An arginine on a loop of the target, the ATP synthase F1 complex delta/epsilon subunit N-terminal domain-containing protein, pairs with acidic side chains from both the heavy and light chains of an antibody Fv. Around it lie a histidine, further charged residues and a hydrophobic patch carried on strands.

The target sequence: MKLKVRIITPNGLFVDDKEYDSAYIQTTDGDMTILPMHAPIVSTLKIGTVTLADGSNKEHIHVHRGLVKIDANGIKIITERLYLVDDSGIRKETPAHL

The starting antibody: VH: QVQLQESGPGLVKPSETLSLTCTVSGFSLKNQFLHWVRQAPGKGLEWLGVIFGDGIAAYNTPFTSRLTISVDTSKNQFSLKLSSVTAADTAVYYCARSEDDALLHWGQGTLVTVSS VL: EIVLTQSPDFQSVTPKEKVTITCRASQSIEDELHWYQQKPDQSPKLLIKHATTLMSGIPSRFSGSGSGTDFTLTINSLEAEDAATYYCQQSYEFPDTFGQGTKLEIK

Computed backbone of the complex, before any changes:
Amino acid sequence: MKLKVRIITPNGLFVDDKEYDSAYIQTTDGDMTILPMHAPIVSTLKIGTVTLADGSNKEHIHVHRGLVKIDANGIKIITERLYLVDDSGIRKETPAHL
Amino acid sequence: QVQLQESGPGLVKPSETLSLTCTVSGFSLKNQFLHWVRQAPGKGLEWLGVIFGDGIAAYNTPFTSRLTISVDTSKNQFSLKLSSVTAADTAVYYCARSEDDALLHWGQGTLVTVSS
Amino acid sequence: EIVLTQSPDFQSVTPKEKVTITCRASQSIEDELHWYQQKPDQSPKLLIKHATTLMSGIPSRFSGSGSGTDFTLTINSLEAEDAATYYCQQSYEFPDTFGQGTKLEIK
Repeated sequence: MKLKVRIITPNGLFVDDKEYDSAYIQTTDGDMTILPMHAPIVSTLKIGTVTLADGSNKEHIHVHRGLVKIDANGIKIITERLYLVDDSGIRKETPAHL
Repeated sequence: QVQLQESGPGLVKPSETLSLTCTVSGFSLKNQFLHWVRQAPGKGLEWLGVIFGDGIAAYNTPFTSRLTISVDTSKNQFSLKLSSVTAADTAVYYCARSEDDALLHWGQGTLVTVSS
Repeated sequence: EIVLTQSPDFQSVTPKEKVTITCRASQSIEDELHWYQQKPDQSPKLLIKHATTLMSGIPSRFSGSGSGTDFTLTINSLEAEDAATYYCQQSYEFPDTFGQGTKLEIK
């Protein structure tokens, strides 16, 4: 079972309903790992790194604070600014979408 | 040219609901961050909340139980409802659009007075 | 929530003089600090975003500096039209907060 992830910016969809095993997020209500079929949450993200995991592969996305909505269908993240970082947290080239 | 314009009643009775609409022109509300900010007479600016064009919103902590922000993309409008108002809610209310998290475009503001 | 404290609350200034206004954050907000000008009976106007970036159409006599917790807005040679109230605002985390404001008047 996979988590459907959507990440939206003013420039469009950065992640368009792609599937991952989990998403790690830092919210103003606490840090959490989101799995498929999660109970409904609406919250805000602190400035920090969102980590999307798929097996041993991880995608690290620095998000400037944002809005987050989670339900049984997946997670939606909305932010005005983001960029990719590597495993050490160093900024790397960021494509228009993943 | 981007413009934001607040509208709604200037006078609201205590305990009732304050209701304002911001009408936007020059851009679509889709994929935009839209804010409400208020300013009591002679006081500073107070951020109330934000909504993204799909309807997901966040509110300042003191207002989470009384404040609803909504968006109607077909009318290019977003709105504010603040329930159970008191004299402390008397203020000029501004709508605004952020870009890169800074409040770039502002409406002209509308004064709402809460009085019996 | 993040508290922003401006200094001074009020300043009366002679034209052509240099003016500095400070904003101190209760925690590090990196560069997520913005400056606004508000003239009487007008909406706020964004002057500087992200501590140092001067917005298009804003006179070059305005500049911003700082990062972390301490930020400064500078007006290098004050003009009469610069009489206004100035606010700092942070967007580091929700909820957004504003400083209490600094009112500048012309002597």

Numbering runs sequentially along each chain, without a standard antibody scheme. Antibody residues are marked heavy or light, and unmarked residues belong to the target, including that arginine, R65. All structures and binding effects here are predicted by computation, not measured at the bench.

Each trial mutates the current lead, initially the starting antibody. The first, heavy V50W, ranks worse. The valine in CDR-H2 only grazes L67, whereas tryptophan spreads over R65, G66, L67 and E80. Meanwhile, light S91 loses its backbone hydrogen bonds to H64 and R65, and light F94 loses contact with R65. The bulky ring seems to gain its contacts at its neighbors' expense.

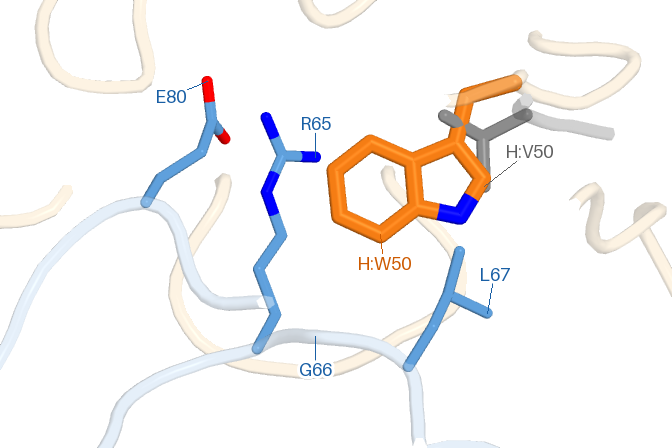
Heavy V50W beside R65, G66, L67 and E80, with the old side chain gray, the new one orange and target residues blue. Dashes in these pictures mark polar contacts in a single prediction; only those that persist from model to model count as bonds in the text.

With heavy D54V, predicted binding is weaker. This CDR-H2 aspartate forms a salt bridge with K76 on a target strand. Valine has no charge to offer the lysine and finds no lasting contact in exchange, which probably explains the loss.

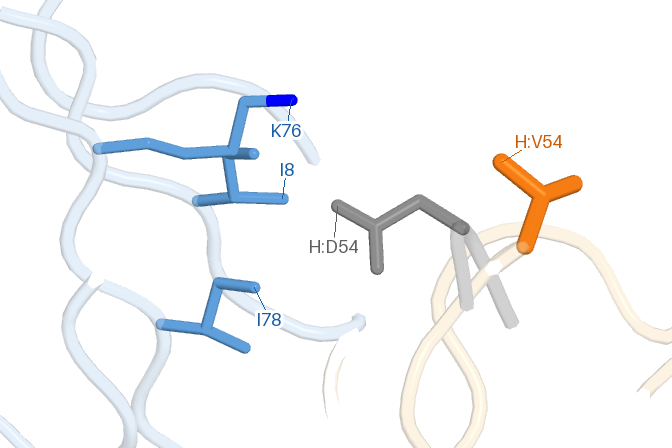
Heavy D54V with I8, K76 and I78.

Heavy F33Y is disfavored by the calculation. The CDR-H1 phenylalanine lies against P10, L67, I78, T79 and E80, but tyrosine keeps only I78 and E80. Its extra hydroxyl may be hard to accommodate on this partly hydrophobic surface.

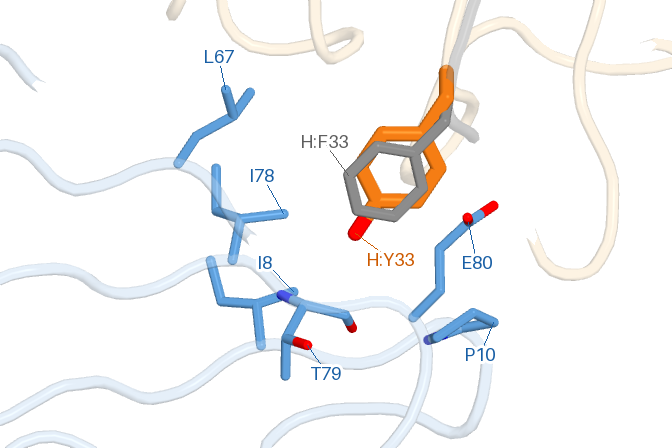
Heavy F33Y among I8, P10, L67, I78, T79 and E80.

The predicted effect of heavy F33M is negative. Methionine retains only the E80 contact, and a new one between heavy N31 and I8 does not compensate. A flexible chain may settle here less readily than the ring.

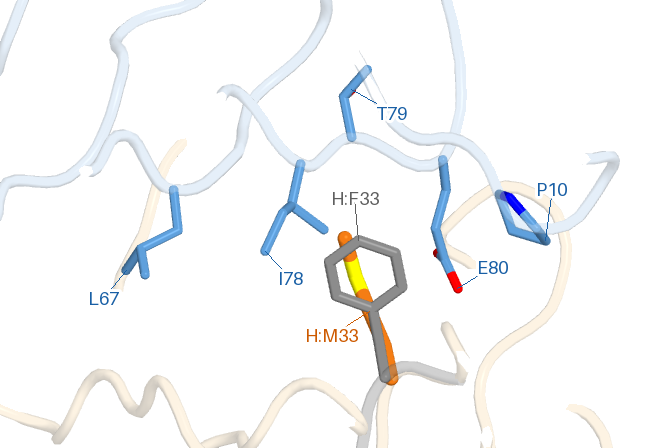
Heavy F33M with P10, L67, I78, T79 and E80.

Light D96Q is predicted to be harmful. The CDR-L3 aspartate makes a salt bridge with R65, which the neutral glutamine merely brushes. Polarity alone appears to be a poor substitute for charge at this position.

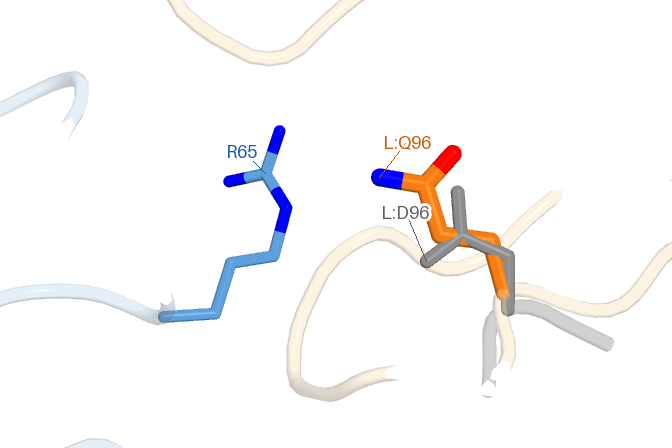
Light D96Q next to R65.

Heavy D54L ranks worse than the current lead. The K76 salt bridge disappears, leaving only a glancing contact with I8. Leucine and valine together suggest that a hydrophobic side chain cannot repay the loss of this charge pair.

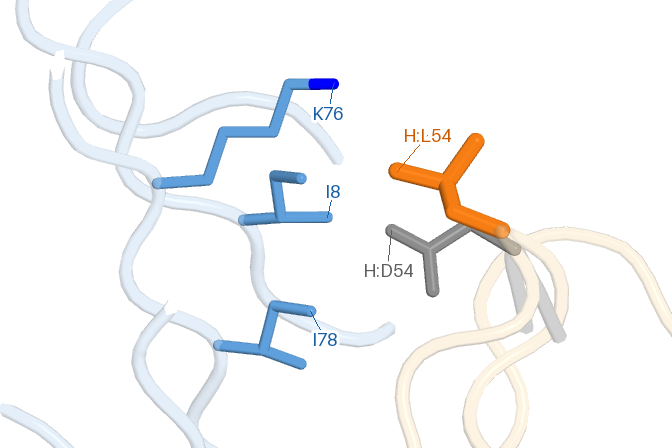
Heavy D54L near I8, K76 and I78.

Light F94Q weakens predicted binding. This CDR-L3 phenylalanine covers T44, R65, G66 and L67, while glutamine only skims them and T28. Because glycine has no side chain, the surface around G66 may particularly suit a flat ring lying close to the backbone.

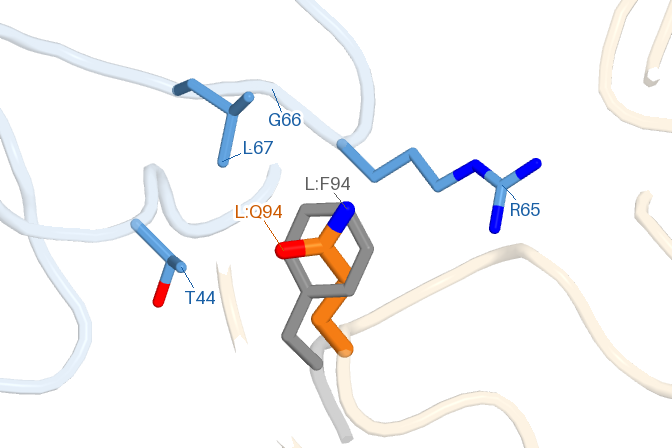
Light F94Q with T44, R65, G66 and L67.

The calculation disfavors light E32V. Glutamate in CDR-L1 rests against H64 and forms a salt bridge with R81, whereas the short, neutral valine hardly reaches H64. Heavy D100 picks up a salt bridge with R81, but apparently that does not replace all the glutamate provides.

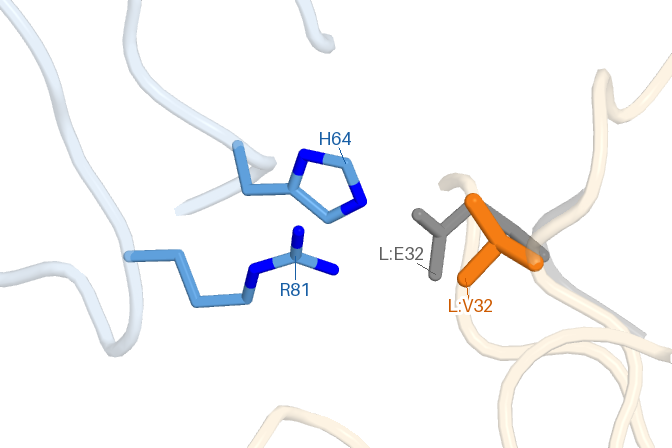
Light E32V beside H64 and R81.

For light F94L, the predicted effect is negative. Leucine holds on to T44 and R65 but gives up G66 and L67, and heavy D101 shifts its backbone hydrogen bond from E80 to R65. The position seems to need the breadth of a ring as well as hydrophobicity.

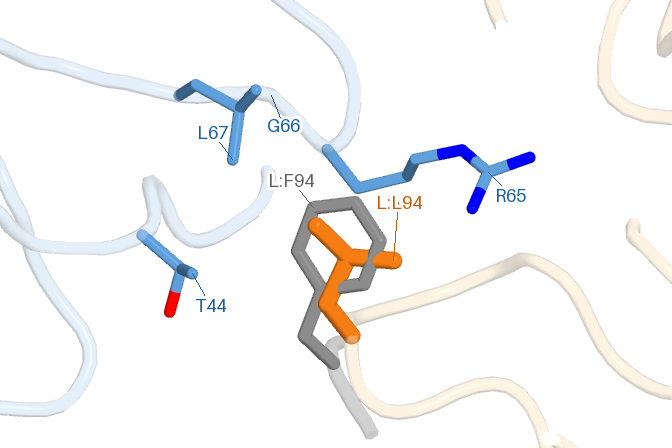
Light F94L alongside T44, R65, G66 and L67.

Heavy F33L is predicted to be harmless, ranking about level with the current lead, which stays in place. Leucine contacts only L67 and E80. Unlike tyrosine and methionine, though, it keeps L67, hinting that this contact matters. The backbone hydrogen bond from light S91 to H64 vanishes here as in every earlier trial, so its loss alone is unlikely to explain those setbacks.

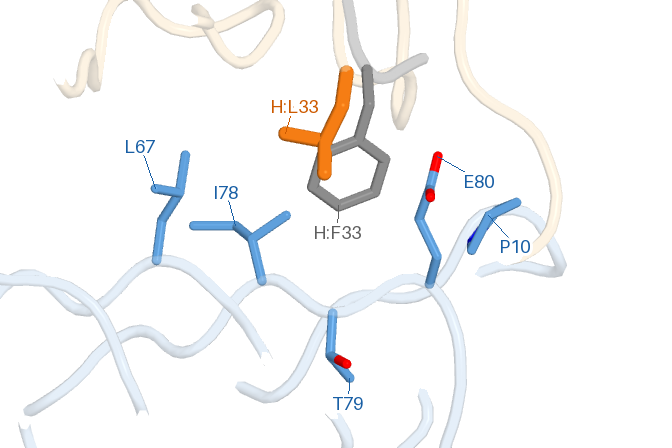
Heavy F33L among P10, L67, I78, T79 and E80.

Predicted binding is weaker with heavy F33H. Histidine touches T79 and E80 and hydrogen bonds to the latter, but lets go of P10, L67 and I78. Nearby contacts reshuffle, with heavy F52 trading I8 for L67. The result fits the idea that heavy position 33 needs its own nonpolar contact with L67 more than an added hydrogen bond.

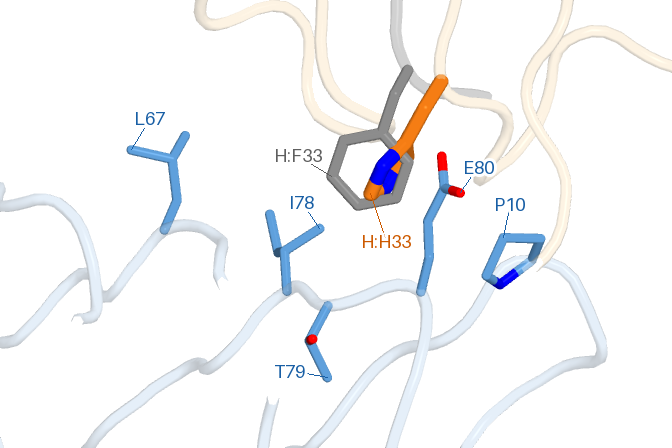
Heavy F33H with P10, L67, I78, T79 and E80.

Light E30D ranks better and becomes the current lead. This CDR-L1 side chain keeps its charge and shortens by one carbon. Both versions only graze I47, so the contacts do not explain the gain.

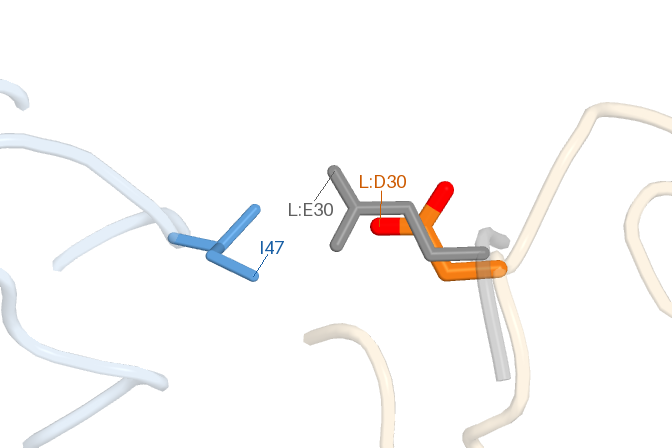
Light E30D near I47.

Light Y92A is predicted to be helpful and is carried forward with light E30D. The CDR-L3 tyrosine leans on I47, while alanine makes only faint contact with K46, I47, H64 and R65. Light D30 now settles against I47, and heavy D100 and heavy D101 against R81, although some heavy-chain contacts with P10, I78 and E80 are lost. Removing the ring may let the surrounding loops seat differently.

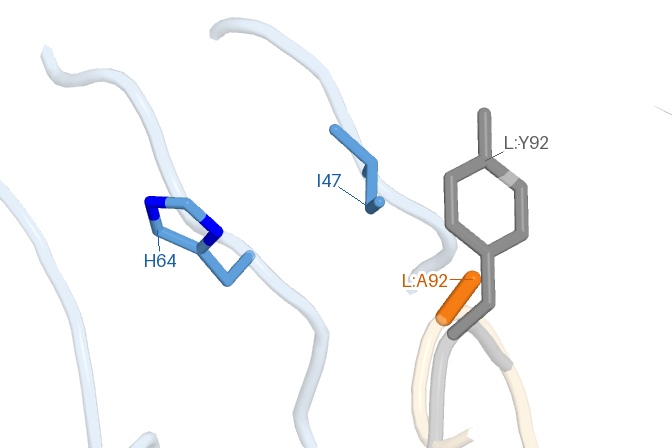
Light Y92A beside I47 and H64.

With light S91D, predicted binding is far weaker. The CDR-L3 serine only brushes H64 and R65 in the current lead, while aspartate presses against R65 and makes a backbone hydrogen bond to it. However, heavy D101 loses its packing against R65 and R81, and light D30 its packing against I47. Another negative charge may crowd an arginine already paired with light D96 and heavy D101.

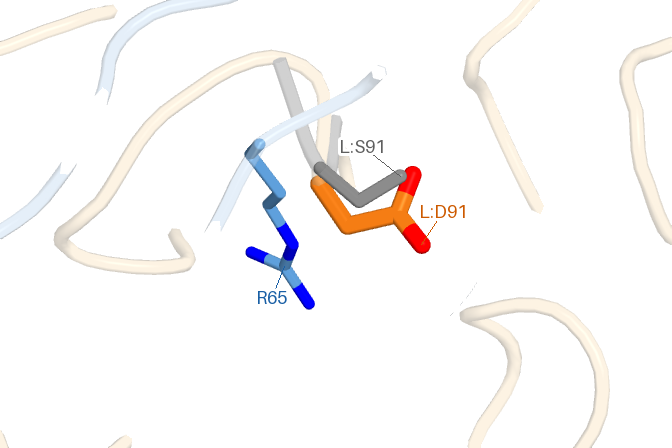
Light S91D next to R65.

Heavy D101N is favored by the calculation and joins the current lead. The CDR-H3 aspartate has a salt bridge with R65 but also sits close to the negative E80. Asparagine gives up that bridge, keeps the packing against R65 and R81 and the backbone hydrogen bond to E80, and adds a hydrogen bond to the backbone of H64. Relief from repulsion, along with the new bond, plausibly outweighs the lost charge pair.

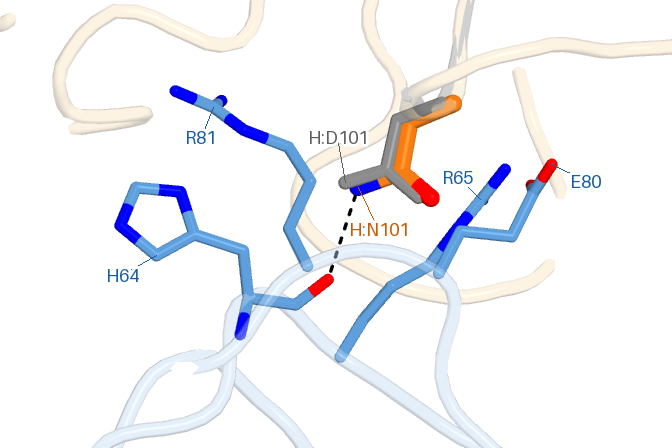
Heavy D101N among H64, R65, E80 and R81.

Light E32I ranks far worse. In the current lead, the glutamate lies against H64 and R81, hydrogen bonding to the first and forming a salt bridge with the second. Isoleucine retains only the packing against H64, and heavy N101 loses its bond to that residue's backbone. As with valine, the likely cost is the missing polar interactions.

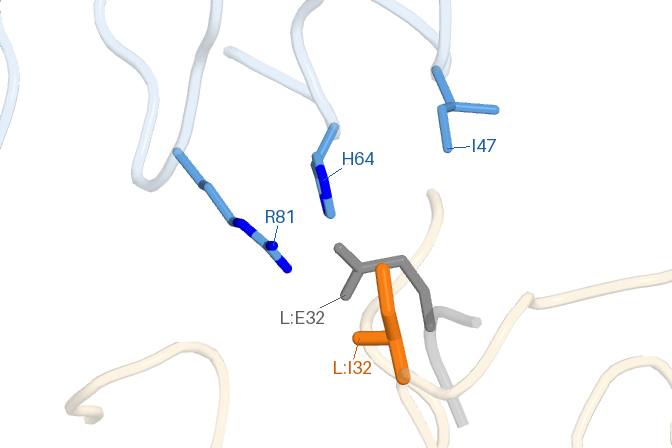
Light E32I with I47, H64 and R81.

Heavy N31M leaves predicted binding about the same and is not kept. The CDR-H1 asparagine touches P10, and methionine extends that reach to I8 and G12. The broader contact brings no evident benefit.

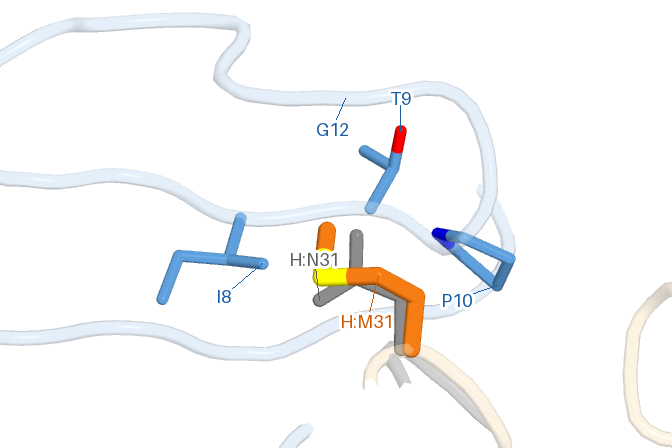
Heavy N31M alongside I8, T9, P10 and G12.

The predicted effect of light F94Y is neutral, so the current lead keeps phenylalanine. Tyrosine covers the same T44, R65, G66 and L67, while heavy F33 trades L67 for P10 and heavy D100 gains a backbone hydrogen bond to E80. Set beside glutamine and leucine, this suggests that the aromatic ring is what counts. It also cautions against treating the L67 contact of heavy F33 as indispensable.

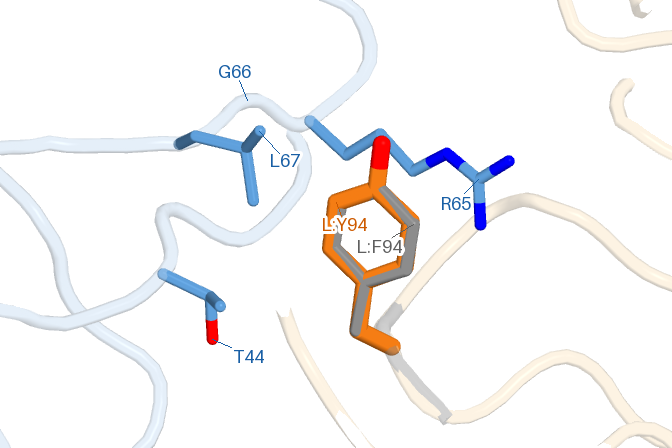
Light F94Y with T44, R65, G66 and L67.

The best design overall is light E30D + light Y92A + heavy D101N. It ranks far better than the starting antibody, and its interface is predicted with confidence.

Its sequence: VH: QVQLQESGPGLVKPSETLSLTCTVSGFSLKNQFLHWVRQAPGKGLEWLGVIFGDGIAAYNTPFTSRLTISVDTSKNQFSLKLSSVTAADTAVYYCARSEDNALLHWGQGTLVTVSS VL: EIVLTQSPDFQSVTPKEKVTITCRASQSIDDELHWYQQKPDQSPKLLIKHATTLMSGIPSRFSGSGSGTDFTLTINSLEAEDAATYYCQQSAEFPDTFGQGTKLEIK

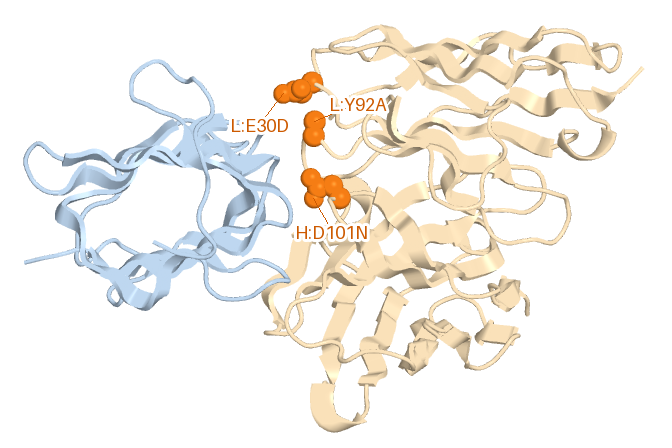
The whole final complex, with the target pale blue, the antibody pale orange and the side chains that differ from the start as orange spheres.

Against this target, the predictions favor well-placed acids facing the basic residues: heavy D54 for K76, light D96 for R65, and light E32 for R81 and nearby H64. Every neutral replacement tried at those positions ranks worse. They also favor an aromatic ring at light 94, lying across T44, R65, G66 and L67, and phenylalanine or leucine at heavy 33. Heavy F52 and heavy I56 add modelled cover over the hydrophobic strands, though neither is tested by mutation.

Elsewhere, the calculation prefers smaller side chains near I47, with alanine at light 92 and aspartate at light 30, and a neutral hydrogen-bonding asparagine at heavy 101, close to E80. It advises against an extra acid at light 91, tryptophan at heavy 50, and tyrosine, histidine or methionine at heavy 33.